# Reshaping a minibinder against a Treponema EIIA protein

The target was the ascorbate-specific EIIA component of a Treponema phosphotransferase system, possibly a single domain of the full protein.

Target sequence: MLSDFILEHKTFLLQADAVTWQEAVKKSADLLINVGCALPSYYEAILDAVKEYGPYFVIAPGIAMPHARPEQGALKLGYSLVCLKKPVFFGHKVNDPVDVILCIAAPDKKALNEQAIIEVMTLFDSDKALSGLRNAKTENDLRQIFRISKGENA

Starting binder, 86 residues: MSREEALEEVEELIEEWERKMSGDDEESVSEAIDLGEEIIGRLFKMLEEEDDDGEISDNLVRLIARVQDKELERLRELLEERRRRQ

The two are predicted to dock like this:
């Protein structure tokens, strides 16, 4: 589901540049906004959540999963992937710096918590997939990485 | 609220979180994910209020890592259970 969405809708940036975590999050959110999964206000909601709660969605070394509450501008279930050439700092004392960013928009809490978050965690549970994402340069590279991830979890 | 009282509240939330994470039903796990985000947010807030890297800051960092690691481990288990049911 996650991999099919990203490939079908082209919601990925490989070897991307960002100087700040806000810029990286914006790139990931814009991919979802551009395909109709979120409103522009969803990006602002993610920034506001970090101001209020800290970088809670930096979930593992080098990995961030930006999201806000569904009622804050998420329209449809969607995923975007931004892999950075140089990592950025979110302010997470354990997991910084971050070079893999997977933004989630979900239309309700059930879709977010019972589907989307679990799918993202499955992808990042594969050391091979994660290493591949950091080195991927083309869409075909990404297809191969997702194929490996499905094989390890089948 | 004192720092000791805030930490006690977070510890109570962690106990509730652990119980919900142990549940087999999707609603209990969904509630646990929401509670985990609240717990992590509170811990980061307390960490931000520390002026330097002392024993208290180190303990807060370890607690954040522990909560996130336990949640990840449980979600892996749930995914494996879903695959077996298919």

The site combined target loops around Tyr56 and His92 with a helical stretch from Lys109 to Asp125, and the binder faced it with helices 2 and 3. Every structure and every effect on binding described here was predicted by computer, not measured. Each trial altered the incumbent, the best design so far, and was compared with it.

## The two ends of the interface

Trial 1 changed binder phenylalanine 44 to tyrosine and arginine 83 to isoleucine. Phe44 had rested against the target's Pro55, Tyr56 and His92, while Arg83 had hydrogen-bonded to its Asn153. The predicted effect was negative, and the incumbent stayed. Tyr44 hydrogen-bonded to His92 but left Tyr56, and Ile83 found no lasting partner. The added hydroxyl may have suited the loops poorly, though the replacements could not be judged separately.

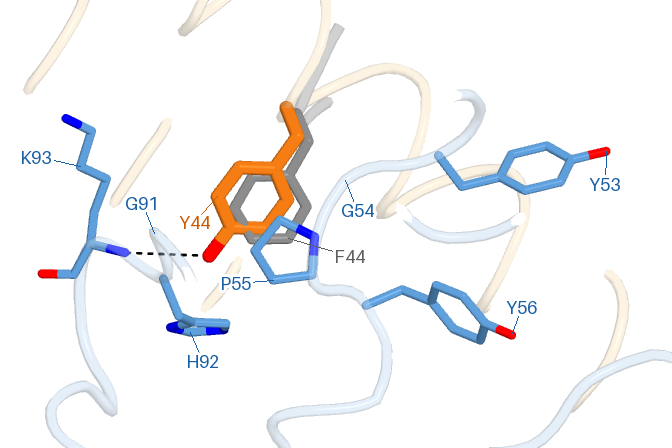
Phenylalanine 44 to tyrosine near the target's Pro55, Tyr56 and His92, with the old side chain gray, the new one orange and target residues blue. Only one of the repeated predictions is pictured each time, with dashes for its possible hydrogen bonds; the text goes by what most predictions agree on, which may be fewer bonds.

In trial 2, binder arginine 76 went to tyrosine and arginine 82 to leucine. The former had made a salt bridge with the target's Asp125, the latter a hydrogen bond to its Glu114 backbone. The pair ranked worse. Tyr76 merely touched Asp125, and Leu82 made no regular contact. Removing positive charges beside acidic residues probably cost more than a new salt bridge, from binder Asp53 to target Lys93, returned.

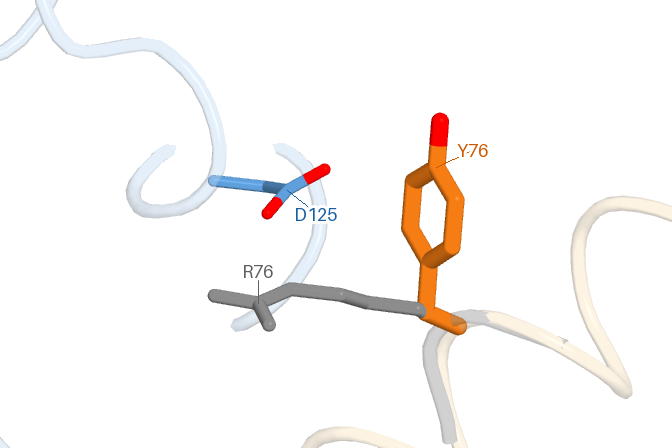
Arginine 76 to tyrosine beside the target's Asp125.

## The loops around Tyr56 and His92

Trial 3 combined binder glutamate 37 to lysine with isoleucine 64 to arginine. Glu37 had lain against the target's Tyr56 and hydrogen-bonded to its His67, while Ile64 had only grazed its His92. The predicted loss was large, and the binder could no longer be placed reliably. Without trustworthy contacts, the cause remained open.

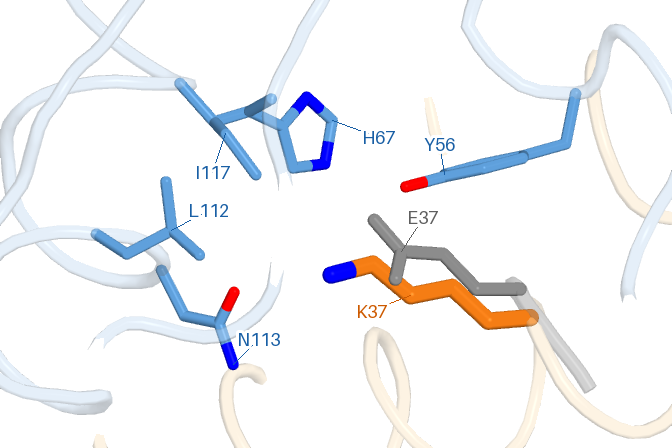
Glutamate 37 to lysine near the target's Tyr56 and His67.

Trial 4 took binder phenylalanine 44 to leucine and arginine 82 to lysine, revisiting the contacts with the target's Pro55, Tyr56 and His92 and with its Glu114 backbone. The replacements were predicted to be harmless but brought no gain, so they were dropped. Leu44 kept Pro55 and His92, and Lys82 just brushed Glu114. Preserving hydrophobic bulk and positive charge apparently sufficed.

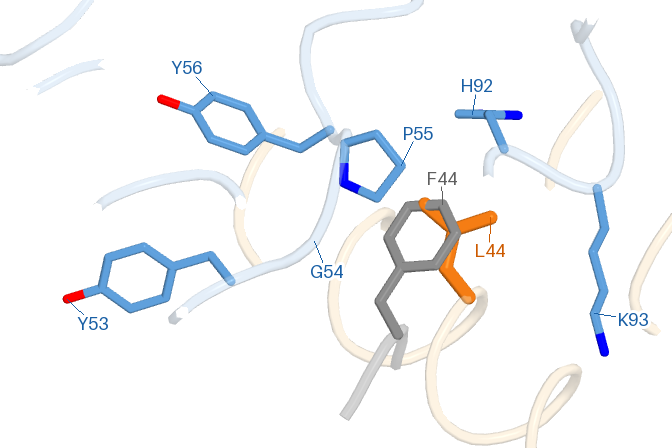
Phenylalanine 44 to leucine near the target's Pro55, Tyr56 and His92.

Binder isoleucine 40 to phenylalanine and valine 61 to threonine made up trial 5. Ile40 had leaned on the target's Tyr56, and Val61 had skimmed its Lys93 and Val94. The ranking hardly moved, and the incumbent remained. Phe40 still met Tyr56 and Thr61 settled against Val94, suggesting some latitude at both positions.

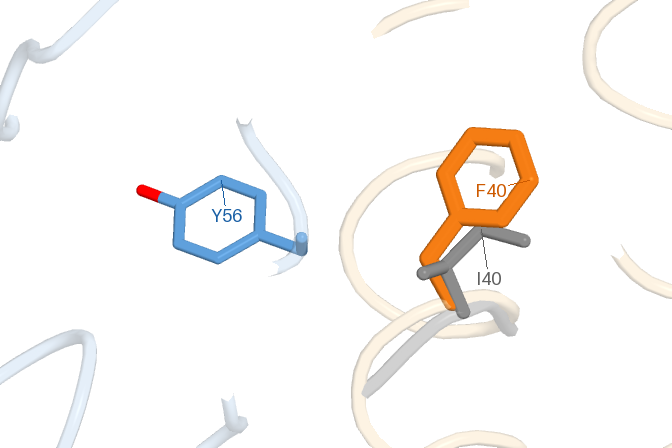
Isoleucine 40 to phenylalanine beside the target's Tyr56.

Trial 6 changed binder phenylalanine 44 to serine and arginine 83 to glutamine, where the old residues had touched the target's loops and Asn153, respectively. The calculation strongly disfavored the pair and gave no dependable arrangement of the complex. Serine was plausibly too small and polar to cover Pro55 and His92, although Gln83 may have contributed.

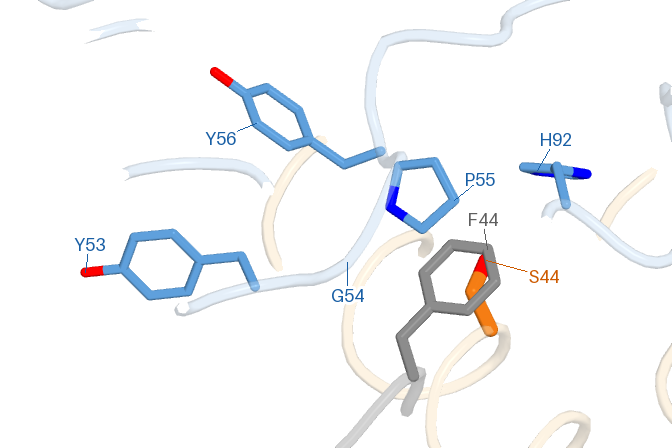
Phenylalanine 44 to serine near the target's Pro55, Tyr56 and His92.

## From the Asn113 helix across to the loops

In trial 7, binder isoleucine 33 became glutamine and leucine 79 became valine. Ile33 had contacted the target's Asn113 and Ile117, and Leu79 its Ile118 and Thr122. The predicted effect was neutral, and neither was kept. Gln33 retained only Asn113 and Val79 only Thr122, but binder Leu75 now reached Ile117, perhaps compensating.

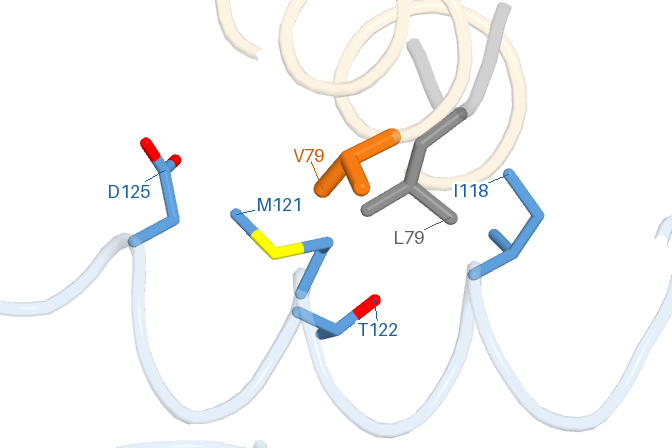
Leucine 79 to valine near the target's Ile118 and Thr122.

Trial 8 paired binder glutamine 68 to valine with leucine 79 to glutamate. Gln68 had hydrogen-bonded to the target's His92 and to the backbone of its Tyr56 and Val58, while Leu79 had covered its Ile118 and Thr122. The variant ranked far worse, with its binding position uncertain. Valine's side chain cannot form hydrogen bonds, and glutamate brought charge to a largely nonpolar patch; either could have been responsible.

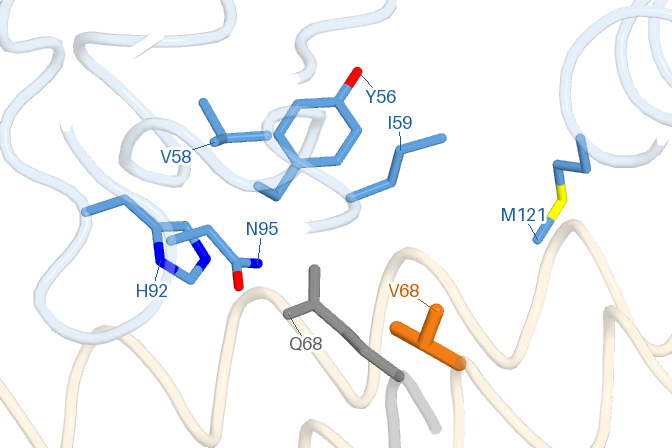
Glutamine 68 to valine near the target's Tyr56, Val58 and His92.

Trial 9 changed binder serine 30 to glutamine and glutamine 68 to threonine. Ser30 had hydrogen-bonded to the target's Asn113 and touched its Glu114, and Gln68 had linked the two target loops. A large predicted loss followed, again without a credible placement. Threonine may have been too short to span the loops, or glutamine too large for serine's place.

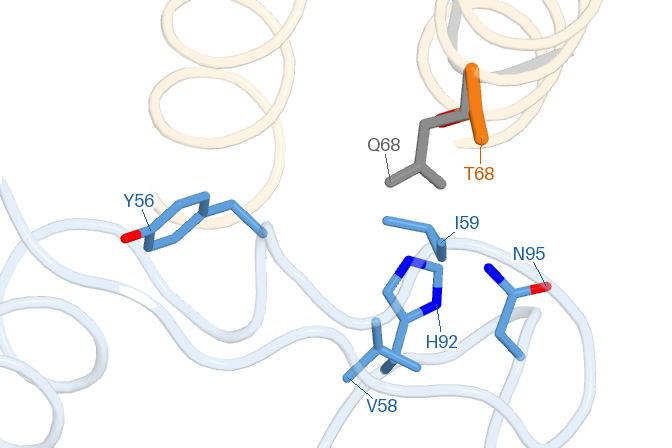
Glutamine 68 to threonine, overlaid on the earlier design's pose, near the target's Tyr56, Val58 and His92.

## The surface beside Tyr56

Trial 10 made the binder replacements glutamate 37 to lysine and isoleucine 40 to leucine. Both old residues had touched the target's Tyr56, and Glu37 had also hydrogen-bonded to its His67. The predicted gain was large, and this design became the incumbent. Lys37 lay against the target's Tyr53 as well as Tyr56, and Leu40 kept Tyr56. Binder Leu72 also gained target Ile59, and binder Leu79 gained target Met121.

Lysine's long methylene chain can rest on aromatic rings, which may have seated the binder better, though neither replacement was tested alone. Since Lys37 had also appeared in trial 3, that loss now pointed toward Arg64, or toward a need for Leu40 alongside the lysine.

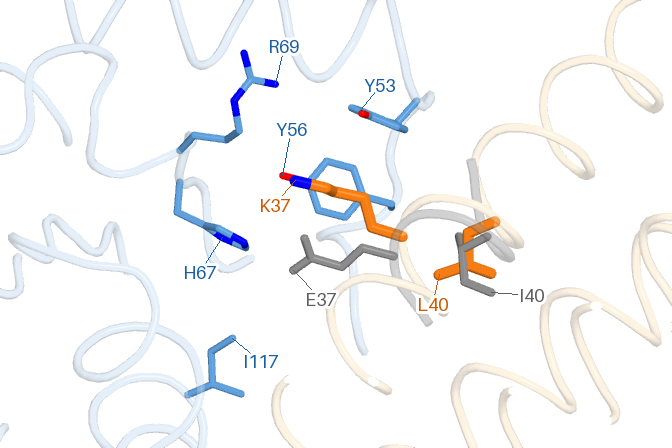
Glutamate 37 to lysine and isoleucine 40 to leucine near the target's Tyr53 and Tyr56.

Trial 11 returned binder lysine 37 to glutamate and changed valine 61 to lysine. Lys37 had spanned the target's Tyr53 and Tyr56, and Val61 now sat against its Lys93. The predicted effect was strongly negative, so the incumbent held. Glu37 recovered the His67 hydrogen bond but lost Tyr53, Lys61 touched Lys93 and Val94, and contacts with the target's Gly54 and Ile59 disappeared. This supported a role for Lys37, although placing Lys61 beside a target lysine could also have hurt.

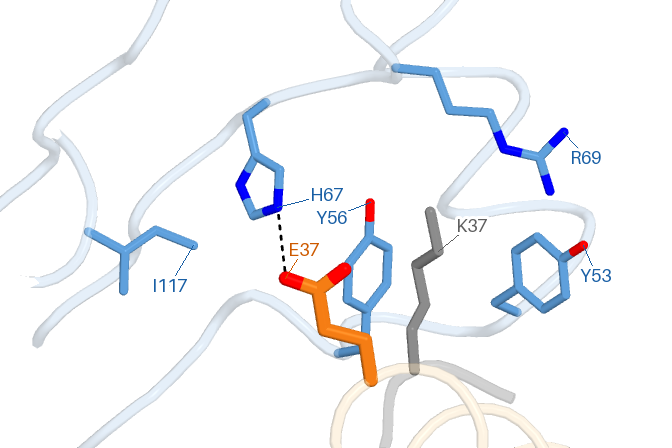
Lysine 37 to glutamate near the target's Tyr53, Tyr56 and His67.

## The helical face from Asn113 to Asp125 and its surroundings

In trial 12, binder arginine 76 went to lysine and leucine 79 to alanine. Arg76 had formed the salt bridge to the target's Asp125, and Leu79 had contacted its Ile118, Met121 and Thr122. The calculation favored the pair, which was carried forward. Lys76 preserved the salt bridge, Ala79 only grazed Ile118 and Thr122, and binder Leu72 lost target Ile59. These thinner contacts did not explain the gain.

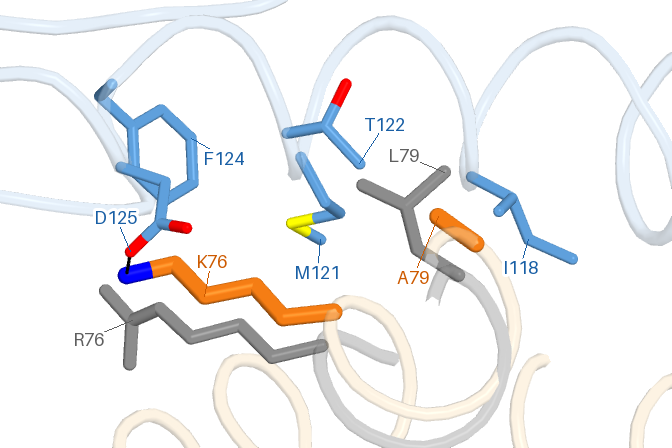
Arginine 76 to lysine and leucine 79 to alanine near the target's Ile118, Thr122 and Asp125.

Trial 13 tested binder glycine 36 to serine and serine 57 to glutamine, at positions with no persistent target contact. The variant ranked about level and was set aside. Both new residues also stayed clear of the target, probably explaining the indifference, although binder Gln68 added a hydrogen bond to target Asn95.

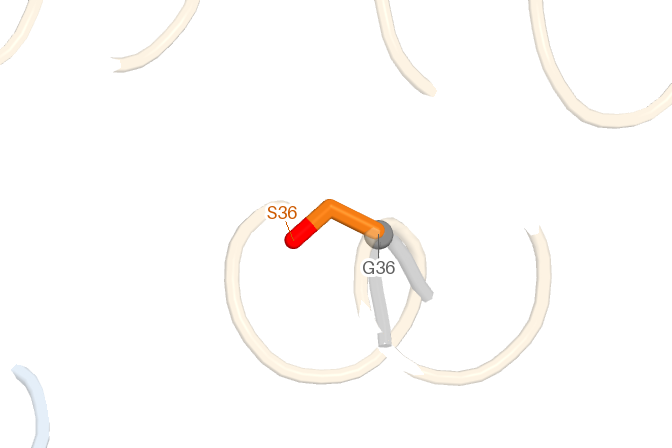
Glycine 36 to serine, with no target residue near enough to draw.

Trial 14 changed binder leucine 72 to tryptophan and arginine 83 to tyrosine. Leu72 had rested on the target's Met121, and Arg83 by then only brushed its Thr122. There was no appreciable predicted change, and the incumbent stayed. Trp72 spread across the target's Ile59, Ala60, Met121, Phe124 and Asp125, while Tyr83 had no stable partner and binder Ile33 lost target Ile117. The broad ring evidently fitted, but wider contact did not bring a better ranking.

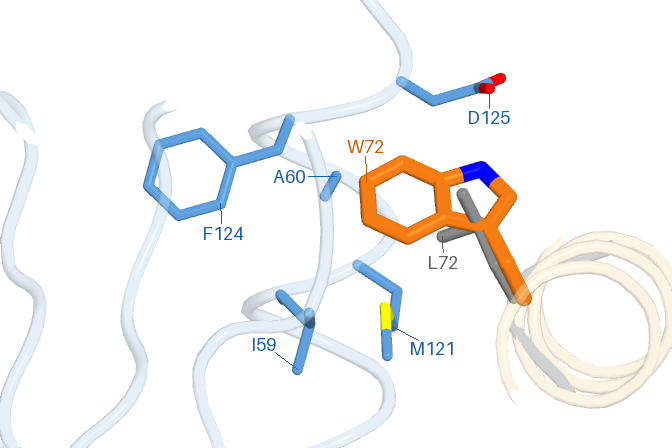
Leucine 72 to tryptophan among the target's Ile59, Ala60, Met121, Phe124 and Asp125.

Binder serine 30 to lysine and phenylalanine 44 to valine came together in trial 15. Ser30 had hydrogen-bonded to the target's Asn113, and Phe44 had covered its Gly54, Pro55, Tyr56 and His92. The combination was predicted to be very harmful, leaving the binder's position unresolved. It echoed earlier losses involving a longer residue at 30 or a small one at 44, so both were suspect.

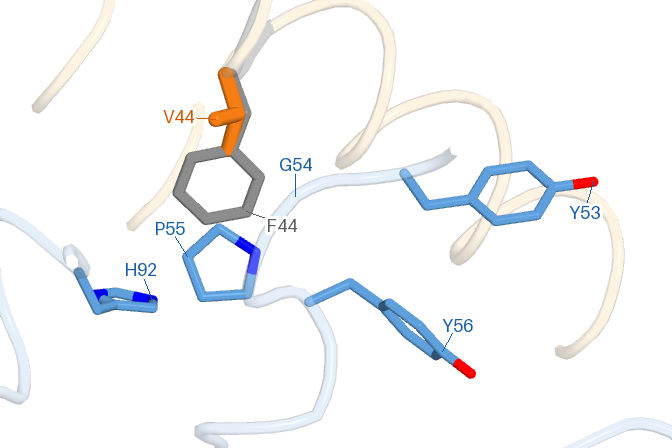
Phenylalanine 44 to valine, overlaid on the earlier design's pose, near the target's Pro55, Tyr56 and His92.

Trial 16 took binder leucine 78 to valine and glutamate 80 to arginine. Leu78 had made no consistent target contact, and Glu80 had sat near the target's similarly charged Asp125. The predicted effect was positive, giving a new incumbent. Val78 met the target's Ile118, Arg80 took over the Asp125 salt bridge from binder Lys76, and binder Arg83 hydrogen-bonded to target Thr122. Turning repulsion into attraction was a likely reason, though the new hydrophobic contact may have shared in it.

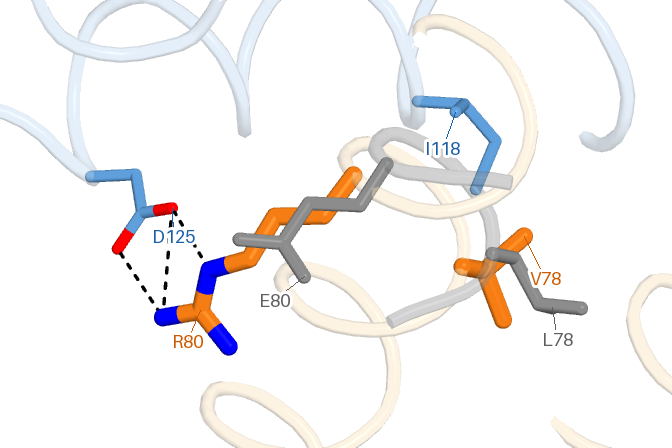
Glutamate 80 to arginine and leucine 78 to valine near the target's Asp125 and Ile118.

In trial 17, binder valine 78 became phenylalanine and arginine 83 became threonine. Val78 had touched the target's Ile118, and Arg83 had hydrogen-bonded to its Thr122 and Asn153 backbone. The calculation showed no real preference, so the incumbent was retained. Phe78 kept Ile118 while Thr83 lost touch with the target, suggesting that the peripheral Arg83 bonds mattered little.

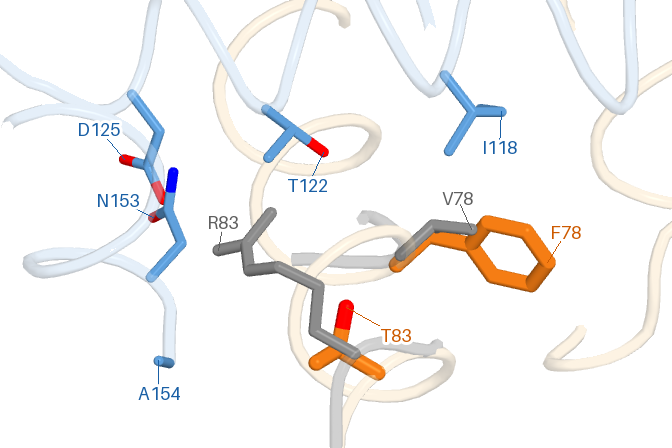
Arginine 83 to threonine and valine 78 to phenylalanine near the target's Ile118, Thr122 and Asn153.

Trial 18 changed binder glutamate 26 to isoleucine and glutamate 38 to valine. Glu26 had lain against the target's likewise negative Glu114, and Glu38 had skimmed its Tyr53. The predicted effect was negligible, and the pair was not adopted. Ile26 and Val38 kept the same neighbors. Binder Glu27 now approached Glu114, so the repulsion may simply have moved.

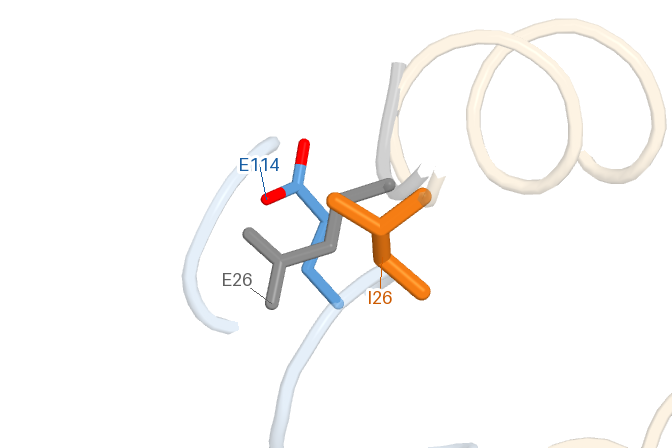
Glutamate 26 to isoleucine beside the target's Glu114.

## The interface as a whole

The best design was that of trial 16, carrying Lys37, Leu40, Lys76, Val78, Ala79 and Arg80. It ranked far better than the start, and its interface was predicted with confidence.

Final binder: MSREEALEEVEELIEEWERKMSGDDEESVSEAIDLGKEILGRLFKMLEEEDDDGEISDNLVRLIARVQDKELERLKEVARERRRRQ

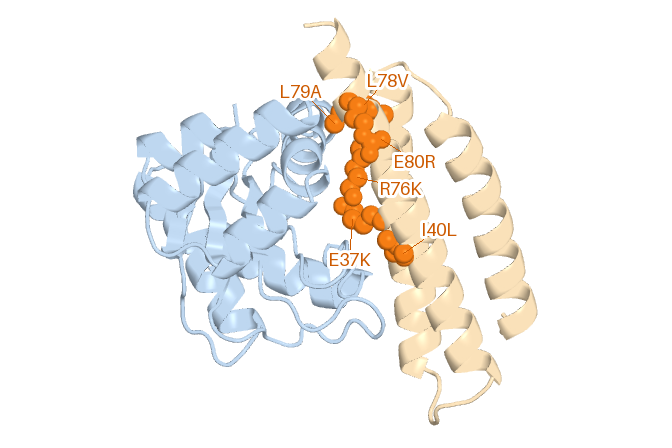
The final complex, with the target pale blue, the binder pale orange and the side chains that differ from the start as orange spheres.

Because replacements always came in pairs, preferences at single positions remained inferences. At the target's loops, the predictions favored binder Lys37 with Leu40 against Tyr53 and Tyr56, a sizable hydrophobe such as phenylalanine or leucine at binder position 44, and binder Gln68 to hydrogen-bond with the loop backbone and His92.

Along the target's helical face, they favored keeping a small, polar binder Ser30 at Asn113, hydrophobic binder residues at 72, 75 and 78 over Met121 and Ile118, and positive ones at 76 and 80 facing Asp125. Alanine sufficed at binder position 79, and position 83 seemed permissive. Binder Asp34, which formed a salt bridge with target Lys109, was never varied.

The predictions argued against shortening binder Gln68, lengthening Ser30, shrinking Phe44 to serine or valine, or removing the positive charges at 76 and 82 together. Lysine at binder position 61, arginine at 64 and glutamate at 79 appeared only in strongly disfavored designs, making them choices to avoid.